# Fitting a nanobody to a charged surface on dynein light chain

A charged protein surface poses a chemical problem: its side chains are already well served by water, so a binder must repay the cost of burying them. This site, on dynein light chain from Cyclophyllidea, combines acidic and basic groups on a helix with a neighbouring strand and some nonpolar side chains.

Target sequence: MSLQKLKIDCEEGLLDTAIEAARKALSQSDSNRSRASYVRRVMDEKYGQAWCCVVGRDFGSELPYLPNHFAFFTVDNVSFLVCKSSENVIT

Starting nanobody (VHH): QVQLQESGGGLVQAGGSLRLSCAVSGITASSYNTYWYRQAPGKQRELVAIIFRDGGTLYADSAKGRFTISRDNTKNTVYLQMDNLKPEDTAVYYCNARRDGLSYWGQGTQVTVSS

Backbone model:
């Protein structure tokens, strides 16, 4: 498997968790929605809510995020955008 | 006490090969994900390769096809085989073992690739 980092604004430990989750998501499902859901759940459980994850091959994005809580990378030509937009979810 | 000790660095001509070793003591290497990082002067430290607990591997694009990470459980040692070395591979190489909230670092080994 091959990793490419596109834009990173986070600590190494957080990045490593995101990459490991992405690797597992790719092995578990062919659905990008299921992959995104898995990665988001891993990040929410380990680092607290509220995380976002977008998975795809060719997309544009413009997302506000908390400083030091953003990772955008590609594993085997599948892109993962992982970020935290707020400390808490308002529901 | 947990120790990670890198070795096998040195000076090599471009196109050459080196094998780095990360000797692990105090923990079982196969119970951790093990990472090779490198840091060139004036640059941020970058990930080179990962070997996961289950034996799966992941490589940075700059390393894919040239570098191979492996683990020998009988020697409790993780290796980085570096082939077709280029001057841009010049850096201090570090191994790092991580599991959940635990993280252990080696001291680093210098790799210098001359043209």
């Amino acid at each position: 498997m091959s990793l490419q980092k596109l834009k990173i604004d986070c600590e190494e430990g957080l990045l490593d968790t995101a990459i490991e989750a992405a690797r597992k998501a790719l092995s578990q499902s062919d659905s990008n929605r299921s992959r995104a859901s898995y990665v988001r759940r891993v990040m929410d459980e380990k680092y607290g809510q509220a995380w976002c994850c977008v998975v795809g091959r060719d997309f544009g994005s413009e997302l506000p995020y908390l400083p030091n809580h953003f990772a955008f990378f590609t594993v085997d030509n599948v892109s993962f955008l992982v970020c935290k937009s707020s400390e808490n979810v308002i529901t | 006490q947990v120790q990670l000790q890198e070795s096998g660095g040195g000076l090599v001509q471009a196109g050459g090969s080196l094998r780095l070793s990360c000797a692990v003591s105090g923990i079982t290497a196969s119970s951790y994900n093990t990472y090779w990082y490198r840091q060139a002067p004036g640059k941020q430290r970058e990930l080179v390769a990962i070997i996961f607990r289950d034996g799966g591997t992941l490589y940075a694009d700059s390393a894919k096809g040239r570098f191979t990470i492996s683990r020998d459980n009988t020697k409790n040692t993780v290796y980085l085989q570096m082939d077709n070395l280029k001057p841009e591979d010049t850096a201090v190489y570090y191994c790092n073992a991580r599991r959940d909230g635990l993280s252990y670092w080696g001291q680093g080994t210098q790799v210098t690739v001359s043209s």

Numbering runs sequentially along each chain and follows no antibody scheme. Every structure and outcome here is computed, and none is confirmed by experiment.

At the start, the binder's N33, Y35, R45 and R98 meet the target's acidic E12, D16 and E20. Binder F52 and D54 meet target R23, while binder residues 58 to 64 contribute contacts along the target's N-terminal strand. Each round makes one substitution in the best design so far and is judged against that design.

## Round 1: position 56

How does G to A at position 56, in CDR2, rate as a change to predicted binding?

Result: Harmful, most likely. The binder's G56 only grazes target R23, yet adding a methyl group leaves the model without a reliable pose. The loop may depend on glycine's small size or backbone freedom.

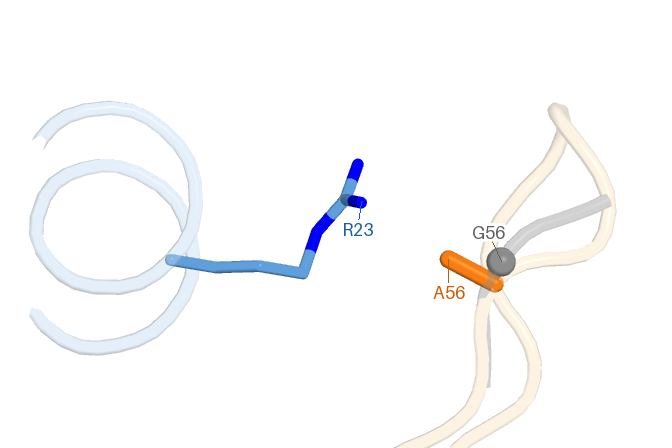
G to A at position 56 beside target R23, with the old side chain gray, the new one orange and target residues blue. Here and below, any dashes link polar atoms that lie close in one sampled model; the description keeps to bonds found in a majority of the models.

## Round 2: position 56

Is G to S at position 56 predicted to be enhancing, neutral or detrimental for affinity?

Result: Detrimental. Serine offers a hydroxyl that could in principle hydrogen-bond with target R23, but the complex again cannot be placed with confidence. Polarity does not seem to make up for losing glycine.

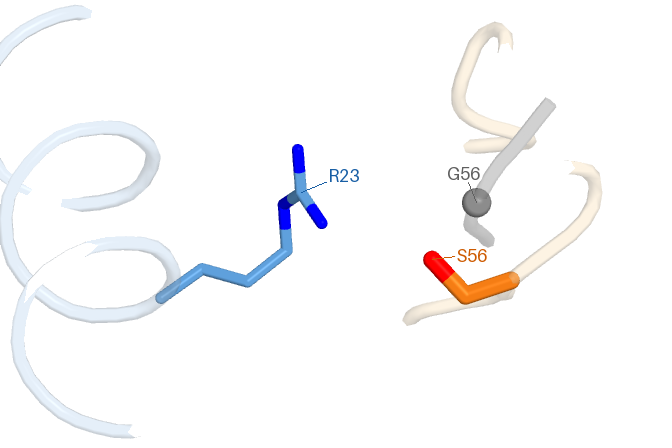
G to S at position 56, with target R23.

## Round 3: position 54

What happens to predicted affinity when D to F at position 54 is introduced into CDR2?

Result: It falls. The binder's D54 forms a salt bridge with target R23. An aromatic ring can stack on arginine but cannot balance its charge, which may be why no dependable pose emerges.

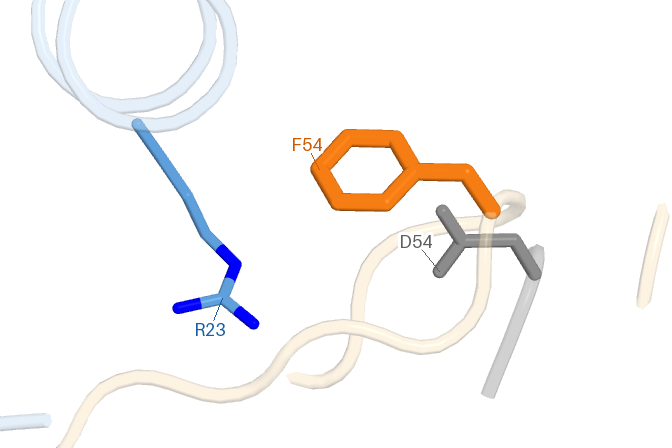
D to F at position 54, with target R23.

## Round 4: position 33

What is the expected effect on binding of N to R at position 33, in CDR1?

Result: Positive. The binder's N33 hydrogen-bonds to target E20, whereas R33 forms a salt bridge with it and also rests against D16. A long, positive side chain plausibly suits this acidic stretch.

Elsewhere, binder Y35 gains a hydrogen bond to target D16, L58 loses contact with target S2, and D61 loses its backbone hydrogen bond to target L3. R33 is carried forward.

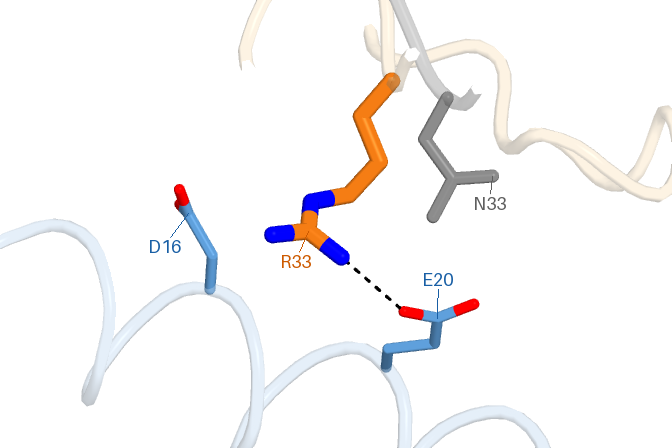
N to R at position 33, with target D16 and E20.

## Round 5: position 53

Is R to P at position 53, in CDR2, worth pursuing for binding?

Result: Not for binding, which is predicted to be about unchanged. The binder's R53 now has a salt bridge with target E20, and proline keeps no lasting contact. Binder L58 meanwhile gains packing against target R23, so either the bridge adds little or its loss is offset. R53 stays.

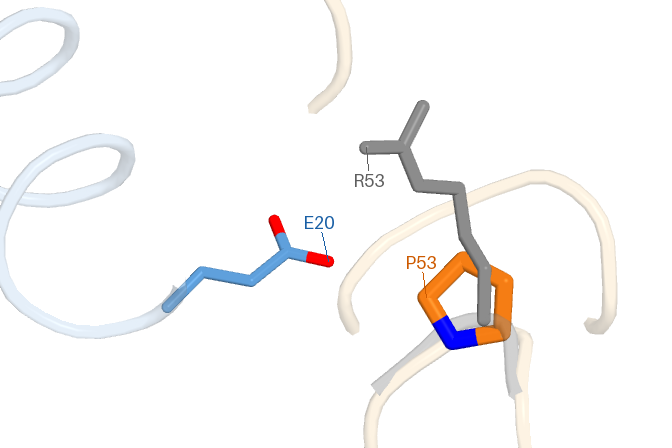
R to P at position 53, with target E20.

## Round 6: position 35

How does Y to W at position 35, just past the CDR1 loop's R33, rate for predicted binding?

Result: Very harmful, most likely. The hydroxyl of binder Y35 hydrogen-bonds to target D16. Tryptophan removes that group and adds bulk, and the model finds no convincing arrangement. Crowding against the helix is one possible cause.

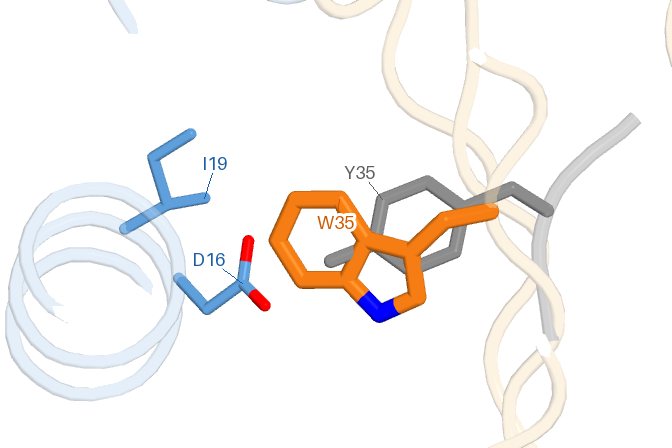
Y to W at position 35, with target D16 and I19.

## Round 7: position 98

Would you class the predicted effect of R to N at position 98, in CDR3, as enhancing, neutral or detrimental?

Result: Strongly detrimental. The binder's R98 forms salt bridges with both E12 and D16, one turn apart on the target helix. Asparagine is short and neutral, so it probably cannot serve either acid as well, and the pose becomes uncertain.

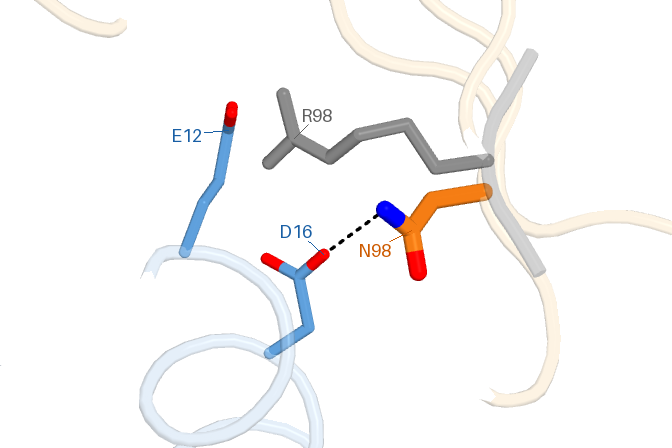
R to N at position 98, with target E12 and D16.

## Round 8: position 52

What happens to modelled affinity with F to N at position 52, in CDR2?

Result: It falls steeply. The binder's F52 lies against target E20 and R23, whose charged ends sit on stalks of nonpolar carbon. A small amide probably covers these poorly, and the variant has no trustworthy pose.

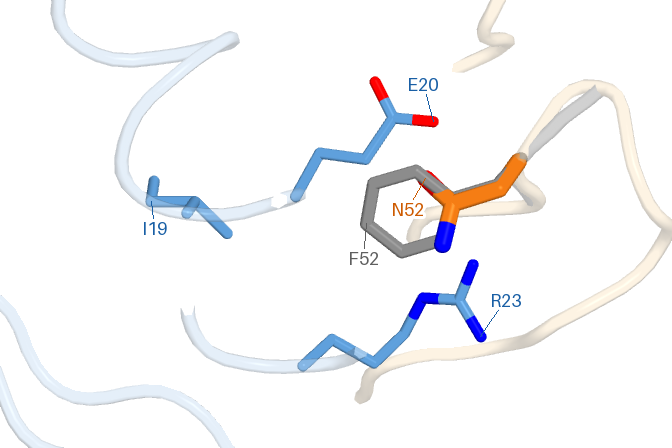
F to N at position 52, laid onto the earlier design's pose, with target I19, E20 and R23.

## Round 9: position 52

In brief, what is the predicted effect of F to Q at position 52?

Result: Strongly negative. Glutamine reaches further than asparagine, but the model still cannot settle the binder on the target. This suggests that length cannot replace a broad ring against target E20 and R23.

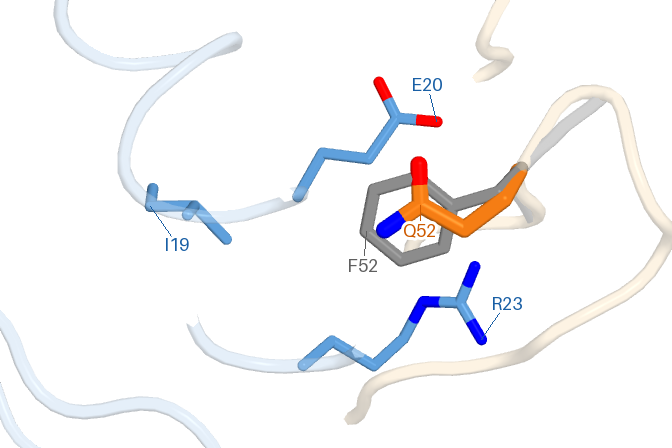
F to Q at position 52, laid onto the earlier design's pose, with target I19, E20 and R23.

## Round 10: position 52

Is F to Y at position 52 worth pursuing for binding?

Result: Not for binding, since the prediction is about the same. Tyrosine preserves the packing against target E20 and R23. Set beside the two amides, this points to the ring as the useful feature, with the hydroxyl merely tolerated. F52 stays.

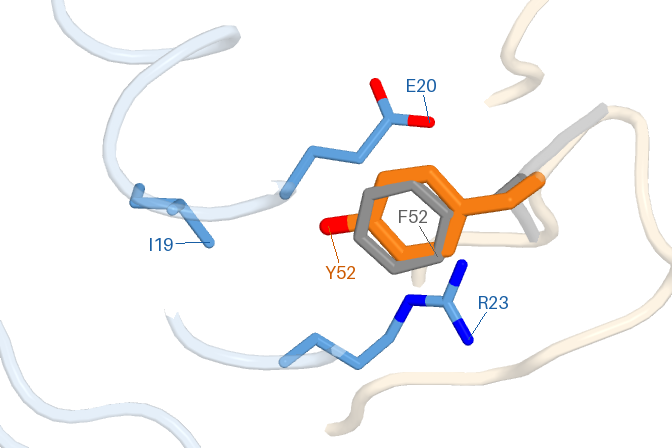
F to Y at position 52, with target I19, E20 and R23.

## Round 11: position 58

How would you rate L to M at position 58, in CDR2, for predicted binding?

Result: Beneficial, most likely. In the best design so far, binder L58 packs only against target M1. Methionine keeps that contact and adds I19, R23 and V75. Its slim, flexible chain appears to reach between the target's strands and helix where branched leucine does not. M58 joins R33.

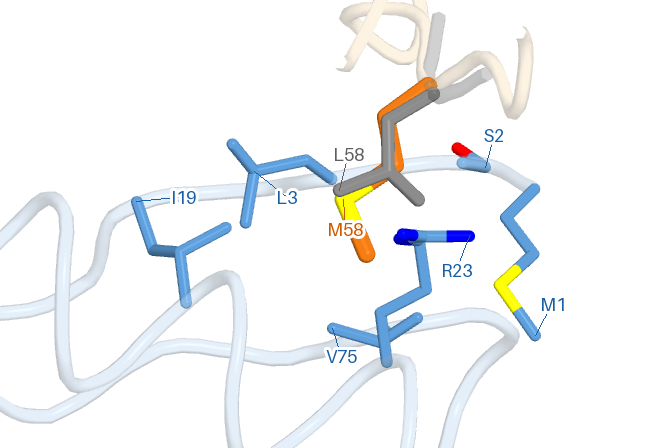
L to M at position 58, with target M1, S2, L3, I19, R23 and V75.

## Round 12: position 56

Is G to P at position 56 expected to enhance affinity, leave it alone or be detrimental?

Result: Detrimental. Proline rests against target R23, which glycine hardly reaches, so more contact does not ensure a better prediction. Its ring restricts the backbone, which fits the idea that the loop needs glycine's freedom.

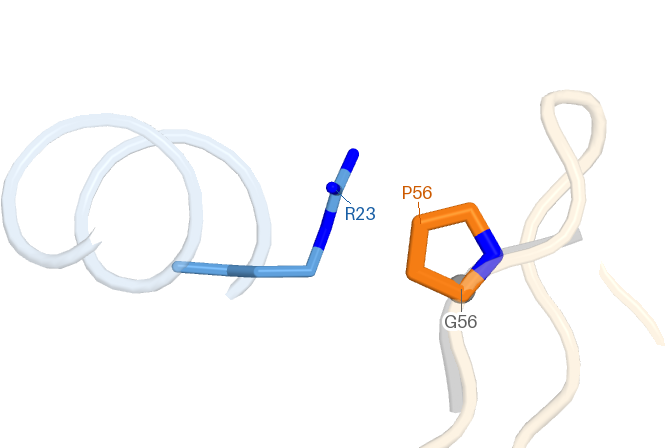
G to P at position 56, with target R23.

## Round 13: position 50

What happens to predicted affinity when I to W at position 50 enters CDR2?

Result: It falls sharply. The binder's I50 only brushes target L3, which might suggest space to fill. With tryptophan, however, no credible pose is found, so any gap is probably too small or badly shaped for an indole.

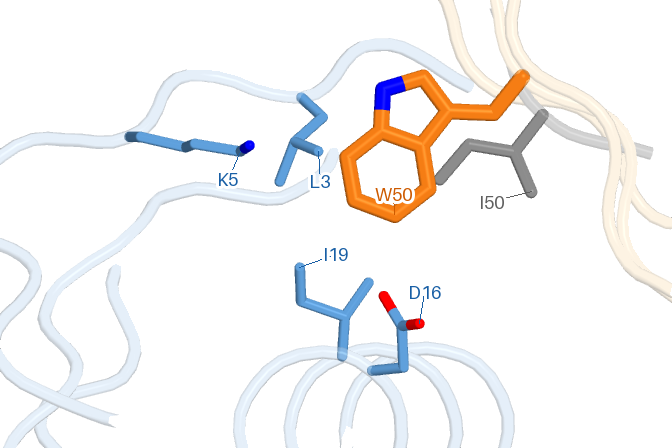
I to W at position 50, with target L3, K5, D16 and I19.

## Round 14: position 58

In short, what is the expected effect of M to Y at position 58?

Result: Strongly negative. The binder's M58 nestles among target M1, I19, R23 and V75, while tyrosine leaves the placement in doubt. As with leucine, shape seems to matter: a rigid ring may be unable to follow methionine's path.

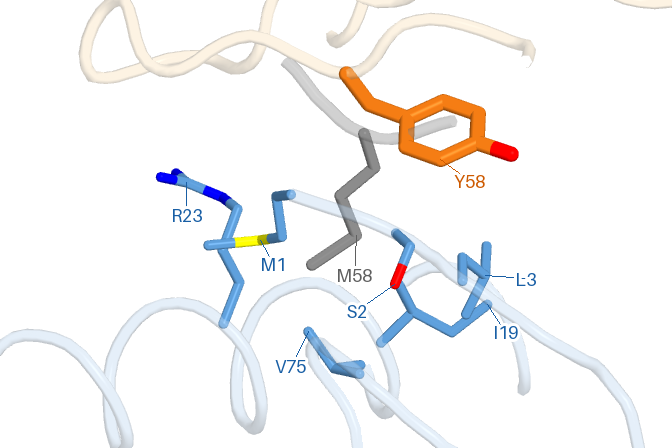
M to Y at position 58, with target M1, S2, L3, I19, R23 and V75.

## Round 15: position 35

Is Y to K at position 35 worth pursuing for binding?

Result: No, it is predicted to bind worse. Lysine trades tyrosine's hydrogen bond to target D16 for salt bridges with E12 and D16, and binder Y37 gains a hydrogen bond to E12. These gains do not explain the outcome. Perhaps another positive charge competes with binder R33 and R98 for the same acids.

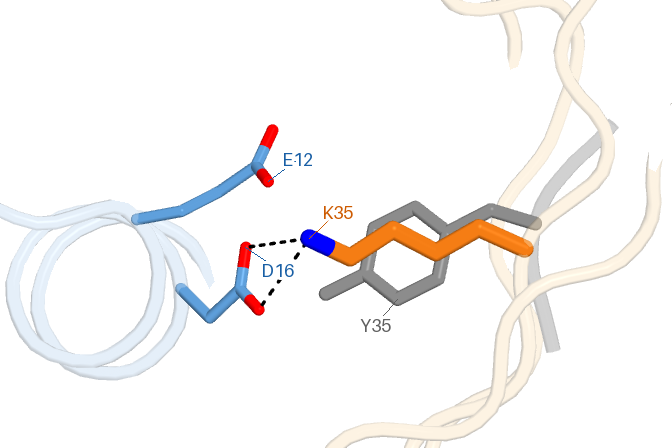
Y to K at position 35, with target E12 and D16.

## Round 16: position 35

How does Y to D at position 35 rate for predicted binding?

Result: Beneficial, most likely. Aspartate gives up the hydrogen bond to target D16 and makes no persistent target contact. Binder R33 also loses its packing on D16 and its salt bridge with E20.

The contacts do not account for this gain. One reading that fits tryptophan, lysine and aspartate alike is that a short side chain relieves crowding, and its negative charge might also steady nearby binder arginines. D35 joins R33 and M58.

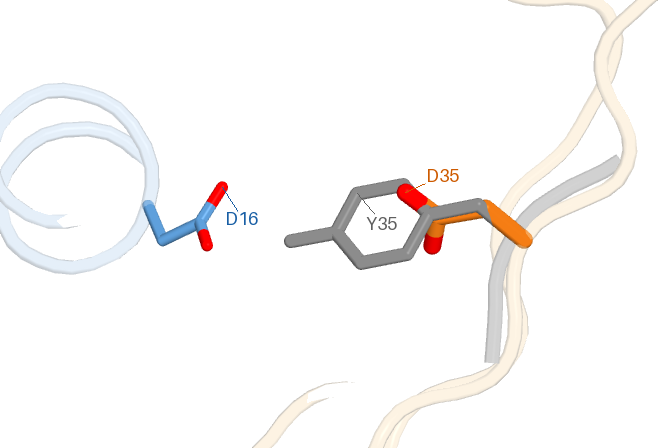
Y to D at position 35, with target D16.

## Round 17: position 54

Is the predicted effect of D to T at position 54 enhancing, neutral or detrimental?

Result: Strongly detrimental. Threonine is close to aspartate in size but cannot form its salt bridge with target R23, and the model loses confidence in the pose. With phenylalanine also unfavorable, the negative charge looks important.

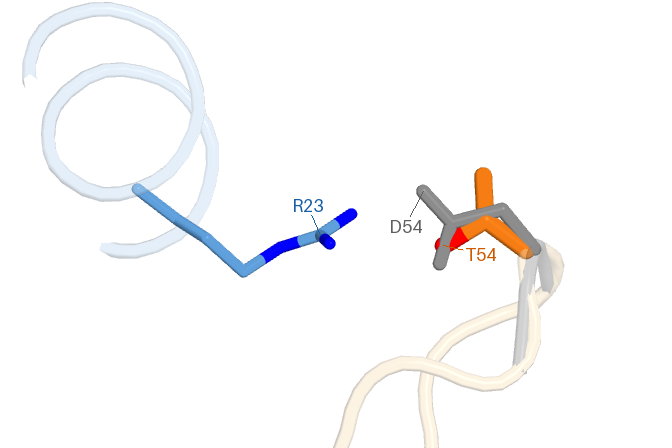
D to T at position 54, laid onto the earlier design's pose, with target R23.

## Round 18: position 56

What happens to computed affinity with G to W at position 56?

Result: It falls a long way. Tryptophan lies against target M1 and R23, far exceeding glycine's faint touch on R23. Since small, polar, cyclic and bulky replacements all fare worse, the likely cost lies in the shape of the binder's loop.

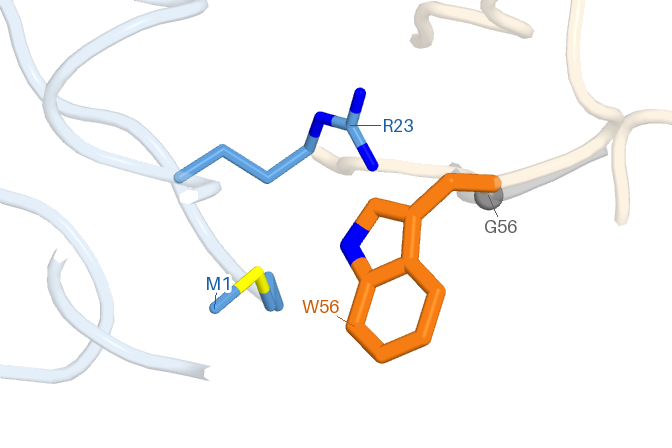
G to W at position 56, with target M1 and R23.

## What this target wants from a binder

The best design overall carries N to R at position 33, Y to D at position 35 and L to M at position 58. Its predicted binding is far better than that of the start, though the modelled interface is only moderately confident.

Final sequence: QVQLQESGGGLVQAGGSLRLSCAVSGITASSYRTDWYRQAPGKQRELVAIIFRDGGTMYADSAKGRFTISRDNTKNTVYLQMDNLKPEDTAVYYCNARRDGLSYWGQGTQVTVSS

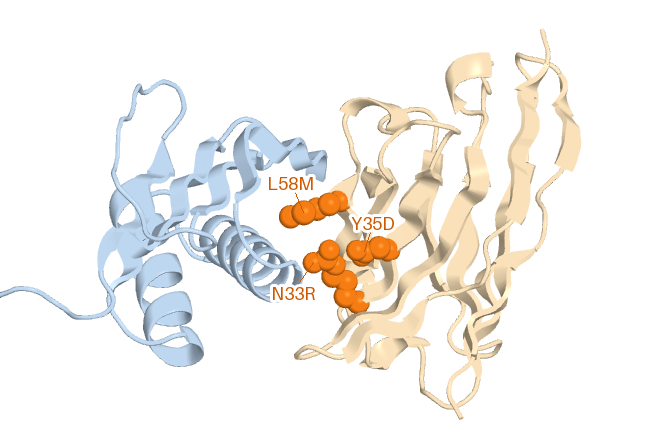
The whole final complex, with the target pale blue, the binder pale orange and the side chains that differ from the start as orange spheres.

Along the helix, the predictions favor matched charges. Binder R98 pairs with target E12 and D16, R33 now pairs with D16, and D54 pairs with R23. They also favor an aromatic ring, F or Y, at position 52 against target E20 and R23, and a flexible methionine at 58 among target M1, I19, R23 and V75.

At the strand edge, binder Y59 makes backbone hydrogen bonds with target M1 and L3, while K64 touches S2 and forms a salt bridge with D76. Neither position is varied, so their side-chain needs remain untested.

The predictions favor keeping glycine at 56 and placing aspartate at 35, although neither makes much contact. They argue against large rings at 35, 50 and 58, lysine at 35, amides at 52, and removing the charge at 54 or 98.